The target was a phenylacetic acid degradation-related protein from Flavobacteriales.

Target sequence: MKTPQDIVTEMMNTDAFSQWLGIRILEIEPGFCKLTITVRPEMVNGHQTAHGGISYSISDSALAFAANSRGQKAVSIETSIAHIAPVFVNDELLVICKEINCGKTIGRYESIVYNQNQKIIAKFNGTVFRHPELW

Starting minibinder sequence: SKEFVDFMMGIYESFKYFLNLVEEYLKKQQDERTLAILRDAQAANEAFGQAIENGASEEEIRAALEVYKVHFRNLIAGMDQSDAEEAANQ

All structures and binding effects described here were predicted by computation, and none was measured experimentally.

## Trial 1: Asp83Pro

Asp83, in binder helix 3, lay against the target loop around Gly103 to Thr105. It hydrogen-bonded to the target backbone at Lys104, Thr105 and Ile106, and to the Thr105 side chain. Replacing it with proline was predicted to impair binding severely, and the starting design remained the running best. The variant could not be placed reliably on the target. Proline cannot reproduce those hydrogen bonds and may also have distorted the helix.

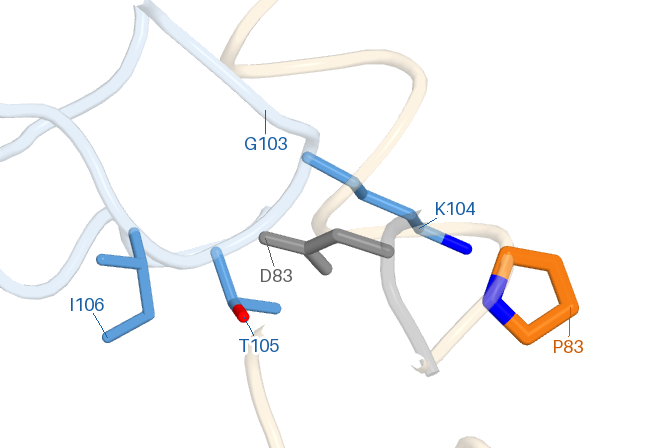
Asp83Pro laid onto the earlier pose, with the old side chain in gray, the new one in orange and target residues Gly103 to Ile106 in blue. These views use one predicted model apiece and draw its polar contacts as dashes; a bond that most other predictions lack is treated as absent in the text.

## Trial 2: Glu66Asp

This edit shortened Glu66, a helix 3 residue with no lasting target contact. Predicted binding was essentially unchanged, and the edit was not kept. Asp66 likewise stayed clear of the target, which probably explained the tolerance, although binder Tyr25 lost contact with target Phe129.

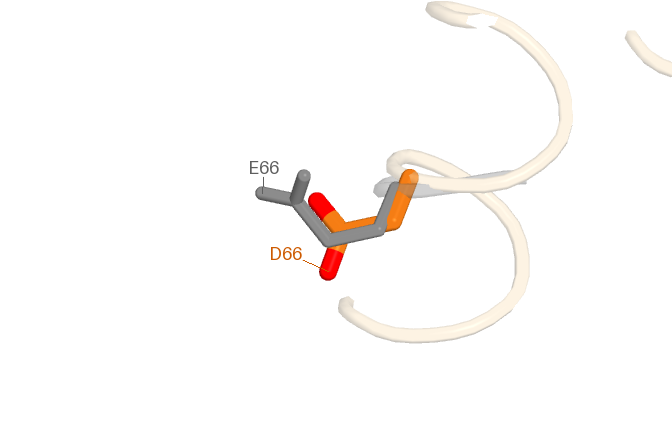
Glu66Asp, with no target residue near enough to be drawn.

## Trial 3: Asp83Gln

The binder's Asp83, hydrogen-bonded around target Thr105, was exchanged for the longer, uncharged glutamine. Computed binding went down sharply, so aspartate stayed. No dependable bound arrangement emerged. Since glutamine can form hydrogen bonds, polarity alone seemed insufficient, and its extra length may have misplaced the amide relative to the loop.

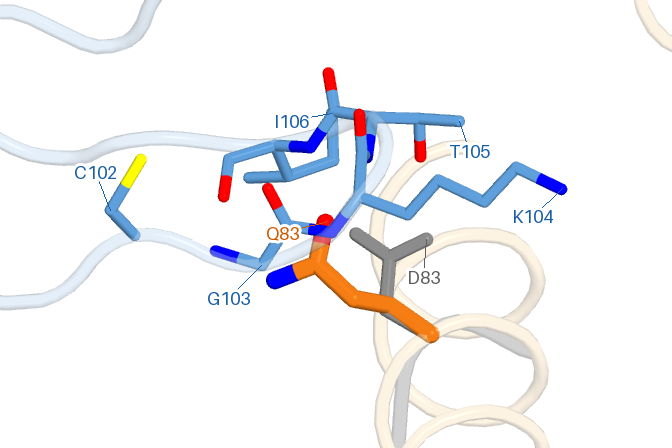
Asp83Gln laid onto the earlier pose, beside target residues Cys102 to Ile106.

## Trial 4: Asp83Leu

Leucine, branched like aspartate but nonpolar, replaced Asp83 against the same target loop. The edit was predicted to be strongly deleterious and was discarded. The binder's placement was again uncertain, plausibly because a hydrocarbon side chain offered no partner to the loop's backbone or the hydroxyl of target Thr105.

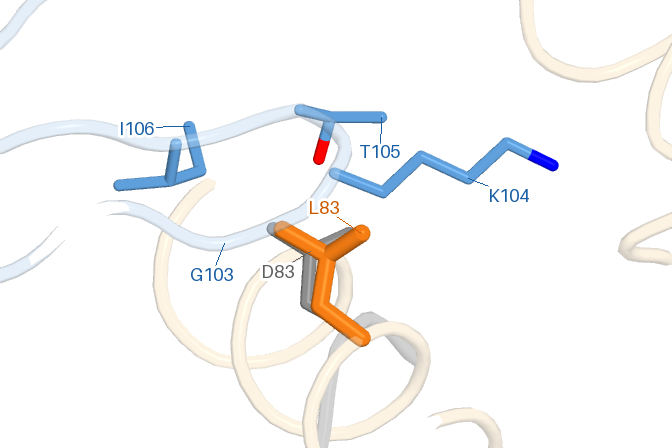
Asp83Leu superimposed on the earlier pose, with target residues Gly103 to Ile106.

## Trial 5: Met79Ile

Met79 in helix 3, which rested against target Ile106 and Phe129, became isoleucine. The change was predicted to be neutral, and methionine was retained. Ile79 touched target Thr105 and Ile106, and binder Tyr25 gained a hydrogen bond to Thr105, while binder Ile76 and Asp83 gave up some contacts. Another sizeable hydrophobic side chain could apparently serve on this surface.

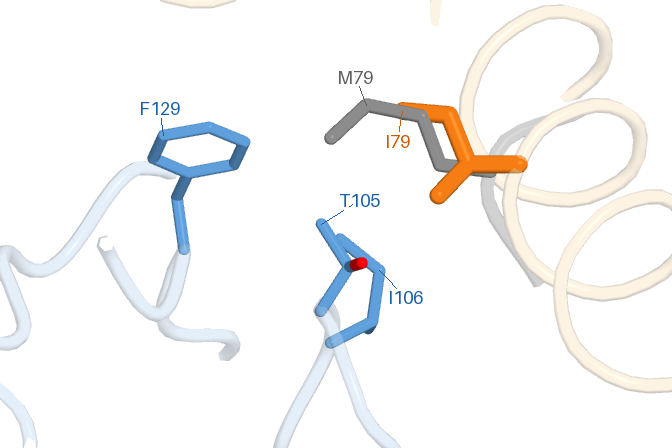
Met79Ile beside target Thr105, Ile106 and Phe129.

## Trial 6: Phe18Ala

Phe18, in binder helix 1, contacted Ile77 and Phe129 on the target's strands and was cut back to alanine. Predicted binding was much stronger, and this variant became the running best.

The binder shifted, with Ala18 settling against target Val75 and Ile77. Along helix 1, Phe7 and Ile11 now reached target Tyr56, and Phe15 reached Ile77. Some contacts were lost, including the hydrogen bond from binder Gln29 to target Lys104. The large ring had probably propped the helix away from the surface, despite suiting its hydrophobic neighbors chemically.

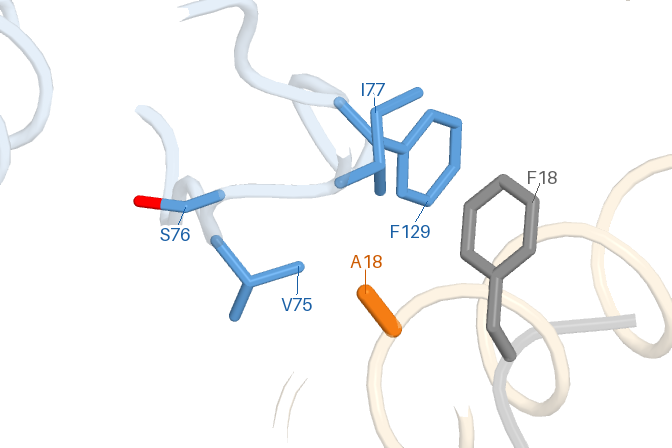
Phe18Ala with target Val75, Ser76, Ile77 and Phe129.

## Trial 7: Tyr68Phe

In the running best, Tyr68 of helix 3 hydrogen-bonded to the backbone of target Ile77. Removing its hydroxyl by substituting phenylalanine was predicted to impair binding, and the edit was dropped. Phe68 had no persistent target contact. Binder Phe7, Ile11 and Phe15 lost their new contacts with Tyr56 and Ile77, although binder Asp83 engaged its loop more fully. A wholly nonpolar ring here may have favored a poorer seating of helix 1.

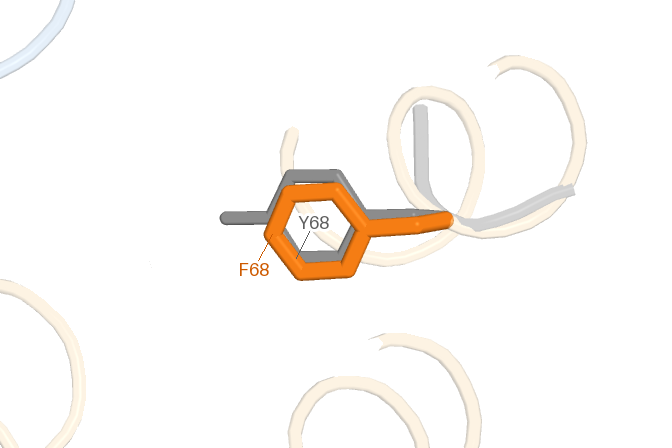
Tyr68Phe with the old binder laid onto the new pose and no target residue close enough to be drawn.

## Trial 8: Tyr25Trp

Tyr25 of helix 1, nestled against target Thr105, Phe129 and Pro132, was enlarged to tryptophan. Computed binding fell steeply, leaving the running best unchanged. Trp25 kept those neighbors and added target Lys104, so the contacts did not explain the loss. The bulkier ring may have fitted poorly between the loops.

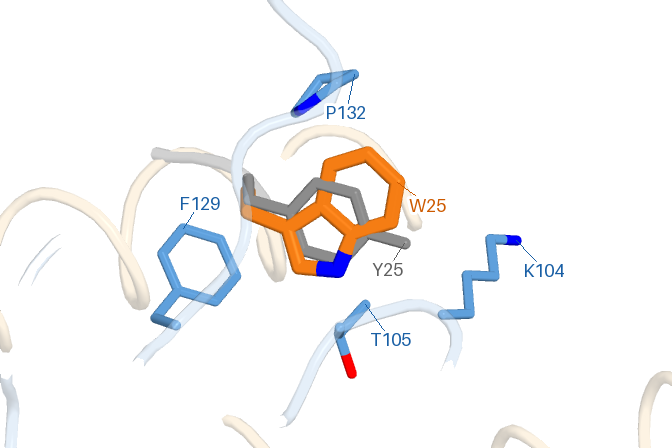
Tyr25Trp among target Lys104, Thr105, Phe129 and Pro132.

## Trial 9: Asp80Glu

Asp80 in helix 3 formed a salt bridge with target Arg108 and was lengthened to glutamate. Predicted binding was weaker, and the edit was set aside. Glu80 preserved the bridge and touched target Ile106, but helix 1 lost the contacts of Phe7 and Ile11 with target Tyr56 and of Phe15 with target Ile77. Accommodating a longer bridge may have tilted the binder.

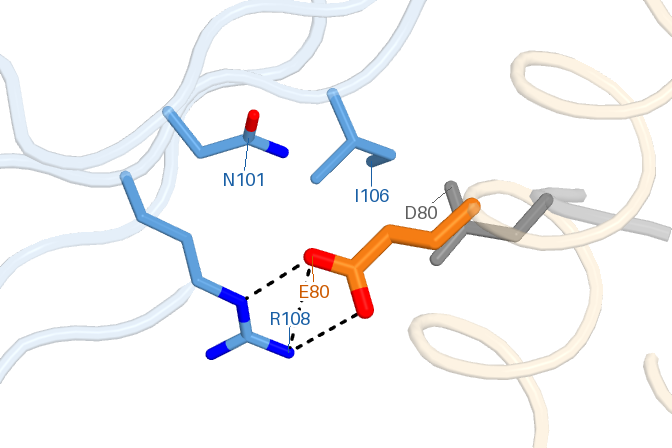
Asp80Glu with target Asn101, Ile106 and Arg108.

## Trial 10: Ser14Thr

Ser14 of helix 1, which only grazed target Ser76, was changed to threonine. Computed binding stayed about level, and serine was kept. Thr14 made the same marginal contact, suggesting that its added methyl group neither filled useful space nor obstructed the interface.

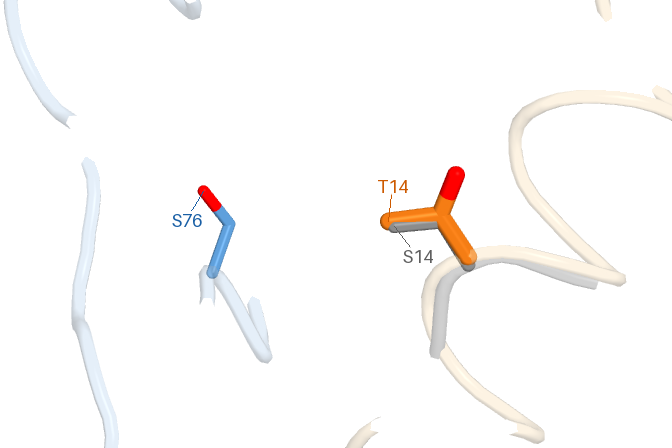
Ser14Thr next to target Ser76.

## Trial 11: Ile11Leu

Ile11 in helix 1 leaned on target Tyr56 and was replaced by its isomer leucine. This was predicted to be deleterious and was not carried forward. Leu11 still met Tyr56, but binder Ala18 parted from target Val75, and binder Lys69 no longer lay against target Glu78. The different branching may have disturbed the fit further along the interface.

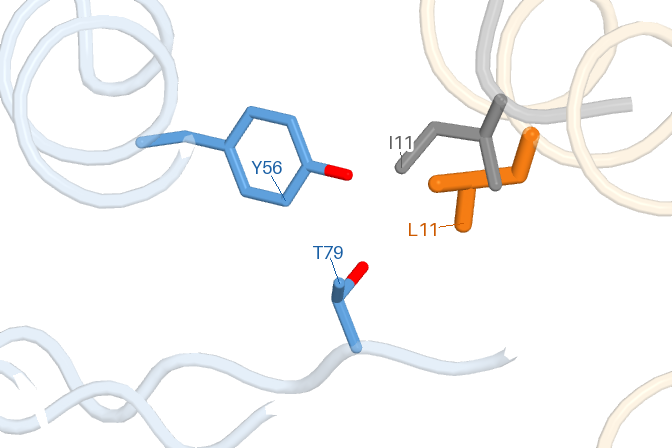
Ile11Leu with target Tyr56 and Thr79.

## Trial 12: Phe15Arg

Phe15 of helix 1, lying over target Ile77 and Glu78, became arginine. The edit was predicted to improve binding and joined Phe18Ala in the running best.

Arg15 maintained contact with target Ile77 and hydrogen-bonded to its backbone, as well as to target Tyr56 and Thr79. Arginine probably suited this mixed surface because its aliphatic stem can cover nonpolar atoms while its tip donates hydrogen bonds. These gains apparently outweighed the loss of binder Ile11's contact with Tyr56 and binder Lys69's salt bridge with Glu78.

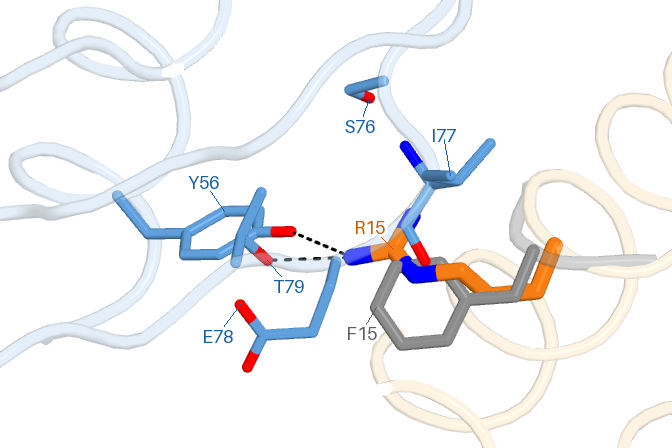
Phe15Arg with target Tyr56 and Ser76 to Thr79.

## Trial 13: Phe7Val

Phe7, early in helix 1, sat against target Tyr56 and was reduced to valine. Computed binding went down, so phenylalanine remained. Val7 made no stable target contact, presumably being too short to reach the tyrosine ring. A new hydrogen bond between binder Glu3 and target His51 evidently did not compensate.

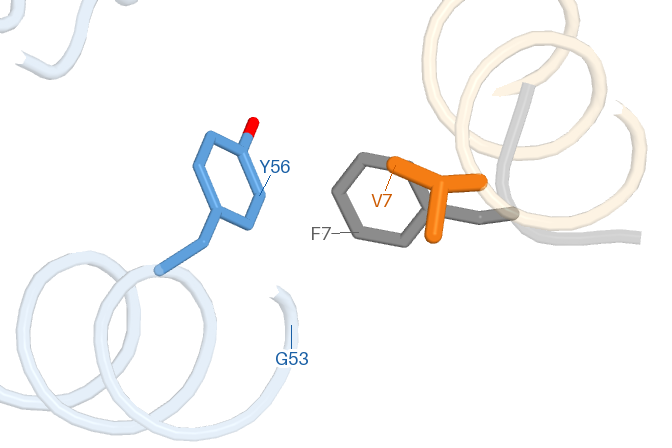
Phe7Val near target Gly53 and Tyr56.

## Trial 14: Asp83Asn

Binder Asp83 now touched target Lys104 and Thr105, hydrogen-bonding to the latter's backbone and side chain. Its replacement by asparagine was predicted to be neutral, and the running best kept aspartate. Asn83 retained the Lys104 contact and the bond to the Thr105 side chain. Set beside proline, glutamine and leucine, albeit tried in an earlier design, this suggested that a short polar side chain mattered more than negative charge.

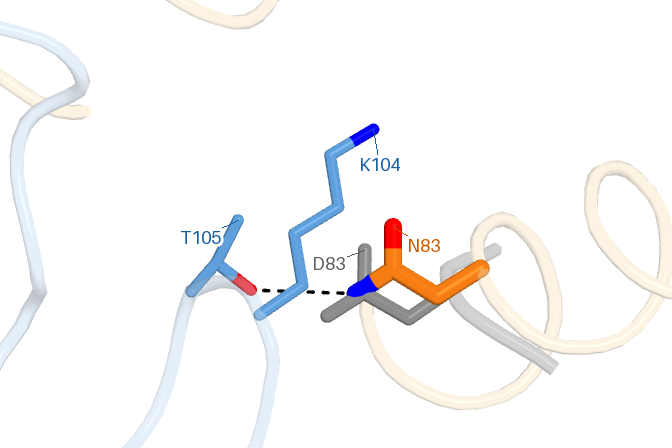
Asp83Asn beside target Lys104 and Thr105.

## Trial 15: Met79Gly

Glycine replaced binder Met79, removing the side chain that covered target Ile106 and Phe129. Predicted binding was far weaker, and the edit was rejected. No well-defined complex was obtained. As isoleucine had been tolerated, the likely cause was lost hydrophobic bulk, perhaps compounded by glycine's tendency to loosen helices.

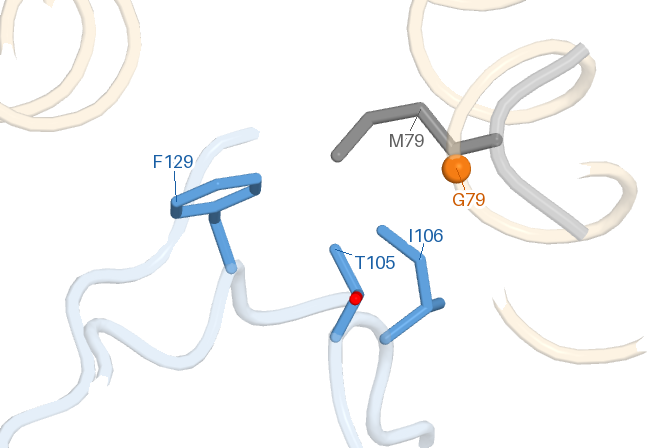
Met79Gly with target Thr105, Ile106 and Phe129.

## Trial 16: Tyr68His

Binder Tyr68, still hydrogen-bonded to the backbone of target Ile77, was changed to histidine. The edit was predicted to be beneficial, making Phe15Arg/Phe18Ala/Tyr68His the running best.

His68 had no consistent target contact of its own. Elsewhere, binder Tyr17 met target Val75, binder Lys69 hydrogen-bonded to the target Thr79 backbone, and binder Glu86 moved against target Lys104. Binder Ala18 and Phe72 lost touch with target Ile77 and Glu78, respectively. Both histidine and phenylalanine gave up the tyrosine's hydrogen bond, so that bond could not explain their opposite outcomes. The smaller, polar ring may have helped indirectly by letting the helices resettle.

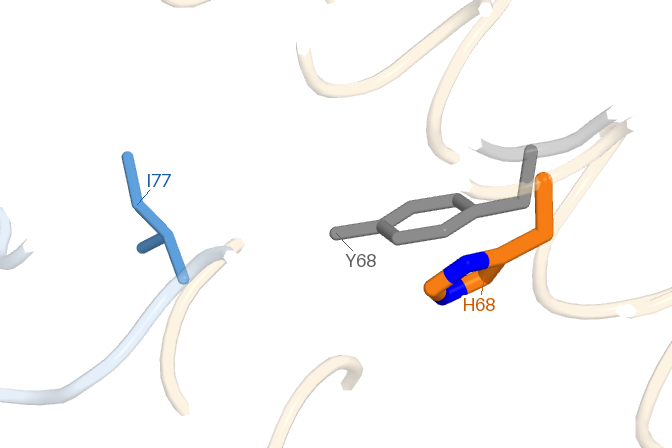
Tyr68His near target Ile77.

## Trial 17: Asp80Glu

Binder Asp80, still paired with target Arg108, was lengthened to glutamate in the updated running best. The edit was predicted to impair binding greatly and was not adopted. Glu80 again kept the salt bridge and reached target Ile106. However, binder Phe7 left target Gly53 and Tyr56, and binder Arg15 lost its hydrogen bond to Tyr56. As in trial 9, closer engagement around Asp83 seemed to come at the expense of the binder's opposite end.

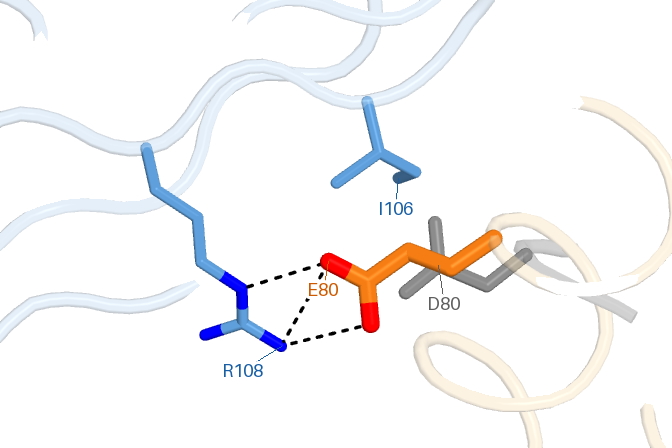
Asp80Glu beside target Ile106 and Arg108.

## Trial 18: Val22Phe

Val22 in helix 1, which abutted target Phe129, was enlarged to phenylalanine. Computed binding dropped sharply, and valine was retained. Phe22 touched both Ile77 and Phe129 of the target, and binder Arg15 gained a salt bridge with target Glu78. Yet Arg15 lost its bond to target Tyr56, and binder Phe7 withdrew from Gly53 and Tyr56. The ring probably wedged helix 1 outward, much as Phe18 seemed to have done over the same target residues.

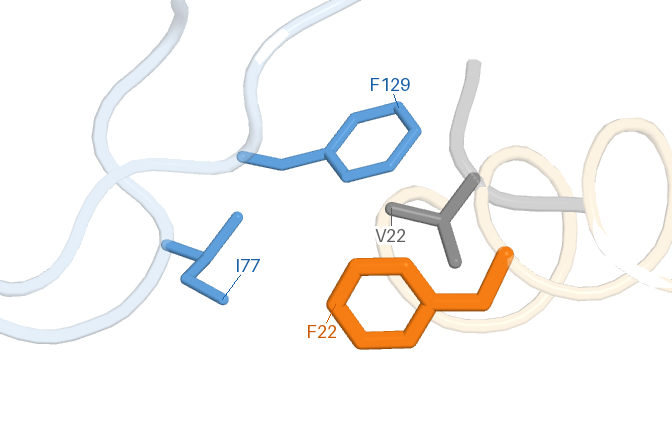
Val22Phe against target Ile77 and Phe129.

## The final design and the target's preferences

The best design overall was Phe15Arg/Phe18Ala/Tyr68His, with a confidently modelled interface and much stronger predicted binding than the starting design.

Final sequence: SKEFVDFMMGIYESRKYALNLVEEYLKKQQDERTLAILRDAQAANEAFGQAIENGASEEEIRAALEVHKVHFRNLIAGMDQSDAEEAANQ

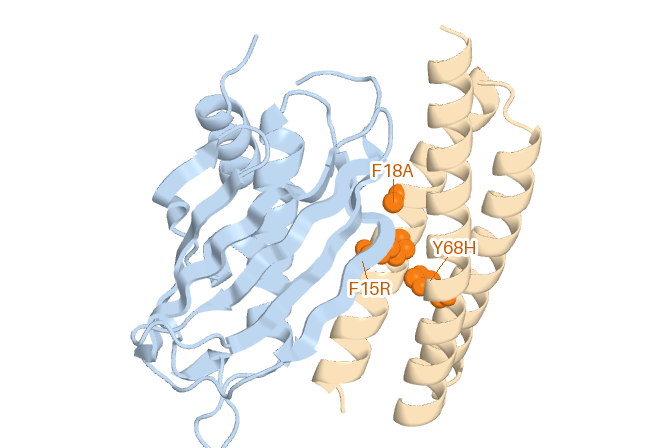
The final complex, with the target in pale blue, the binder in pale orange and the side chains of Phe15Arg/Phe18Ala/Tyr68His as orange spheres.

The predictions favored two helices lying close over the target's hydrophobic strand residues Val75, Ile77, Ile106 and Phe129. On binder helix 1, this meant small side chains at positions 18 and 22, a large aromatic at 7 to reach target Tyr56, and a long hydrogen-bond donor at 15. Isoleucine was preferred to leucine at 11, and tyrosine to tryptophan at 25. Binder Tyr17, Leu21, Phe72 and Ile76 also covered the strands, but were not varied.

On helix 3, the predictions favored histidine at 68, hydrophobic bulk at 79, the short acid aspartate at 80 opposite target Arg108, and aspartate or asparagine at 83 to hydrogen-bond with target Thr105. They disfavored large rings at 18 or 22, glycine at 79, glutamate at 80, and proline, nonpolar or longer side chains at 83. An added local contact tended not to help predicted binding when helix 1 lost its hold around target Tyr56 in exchange.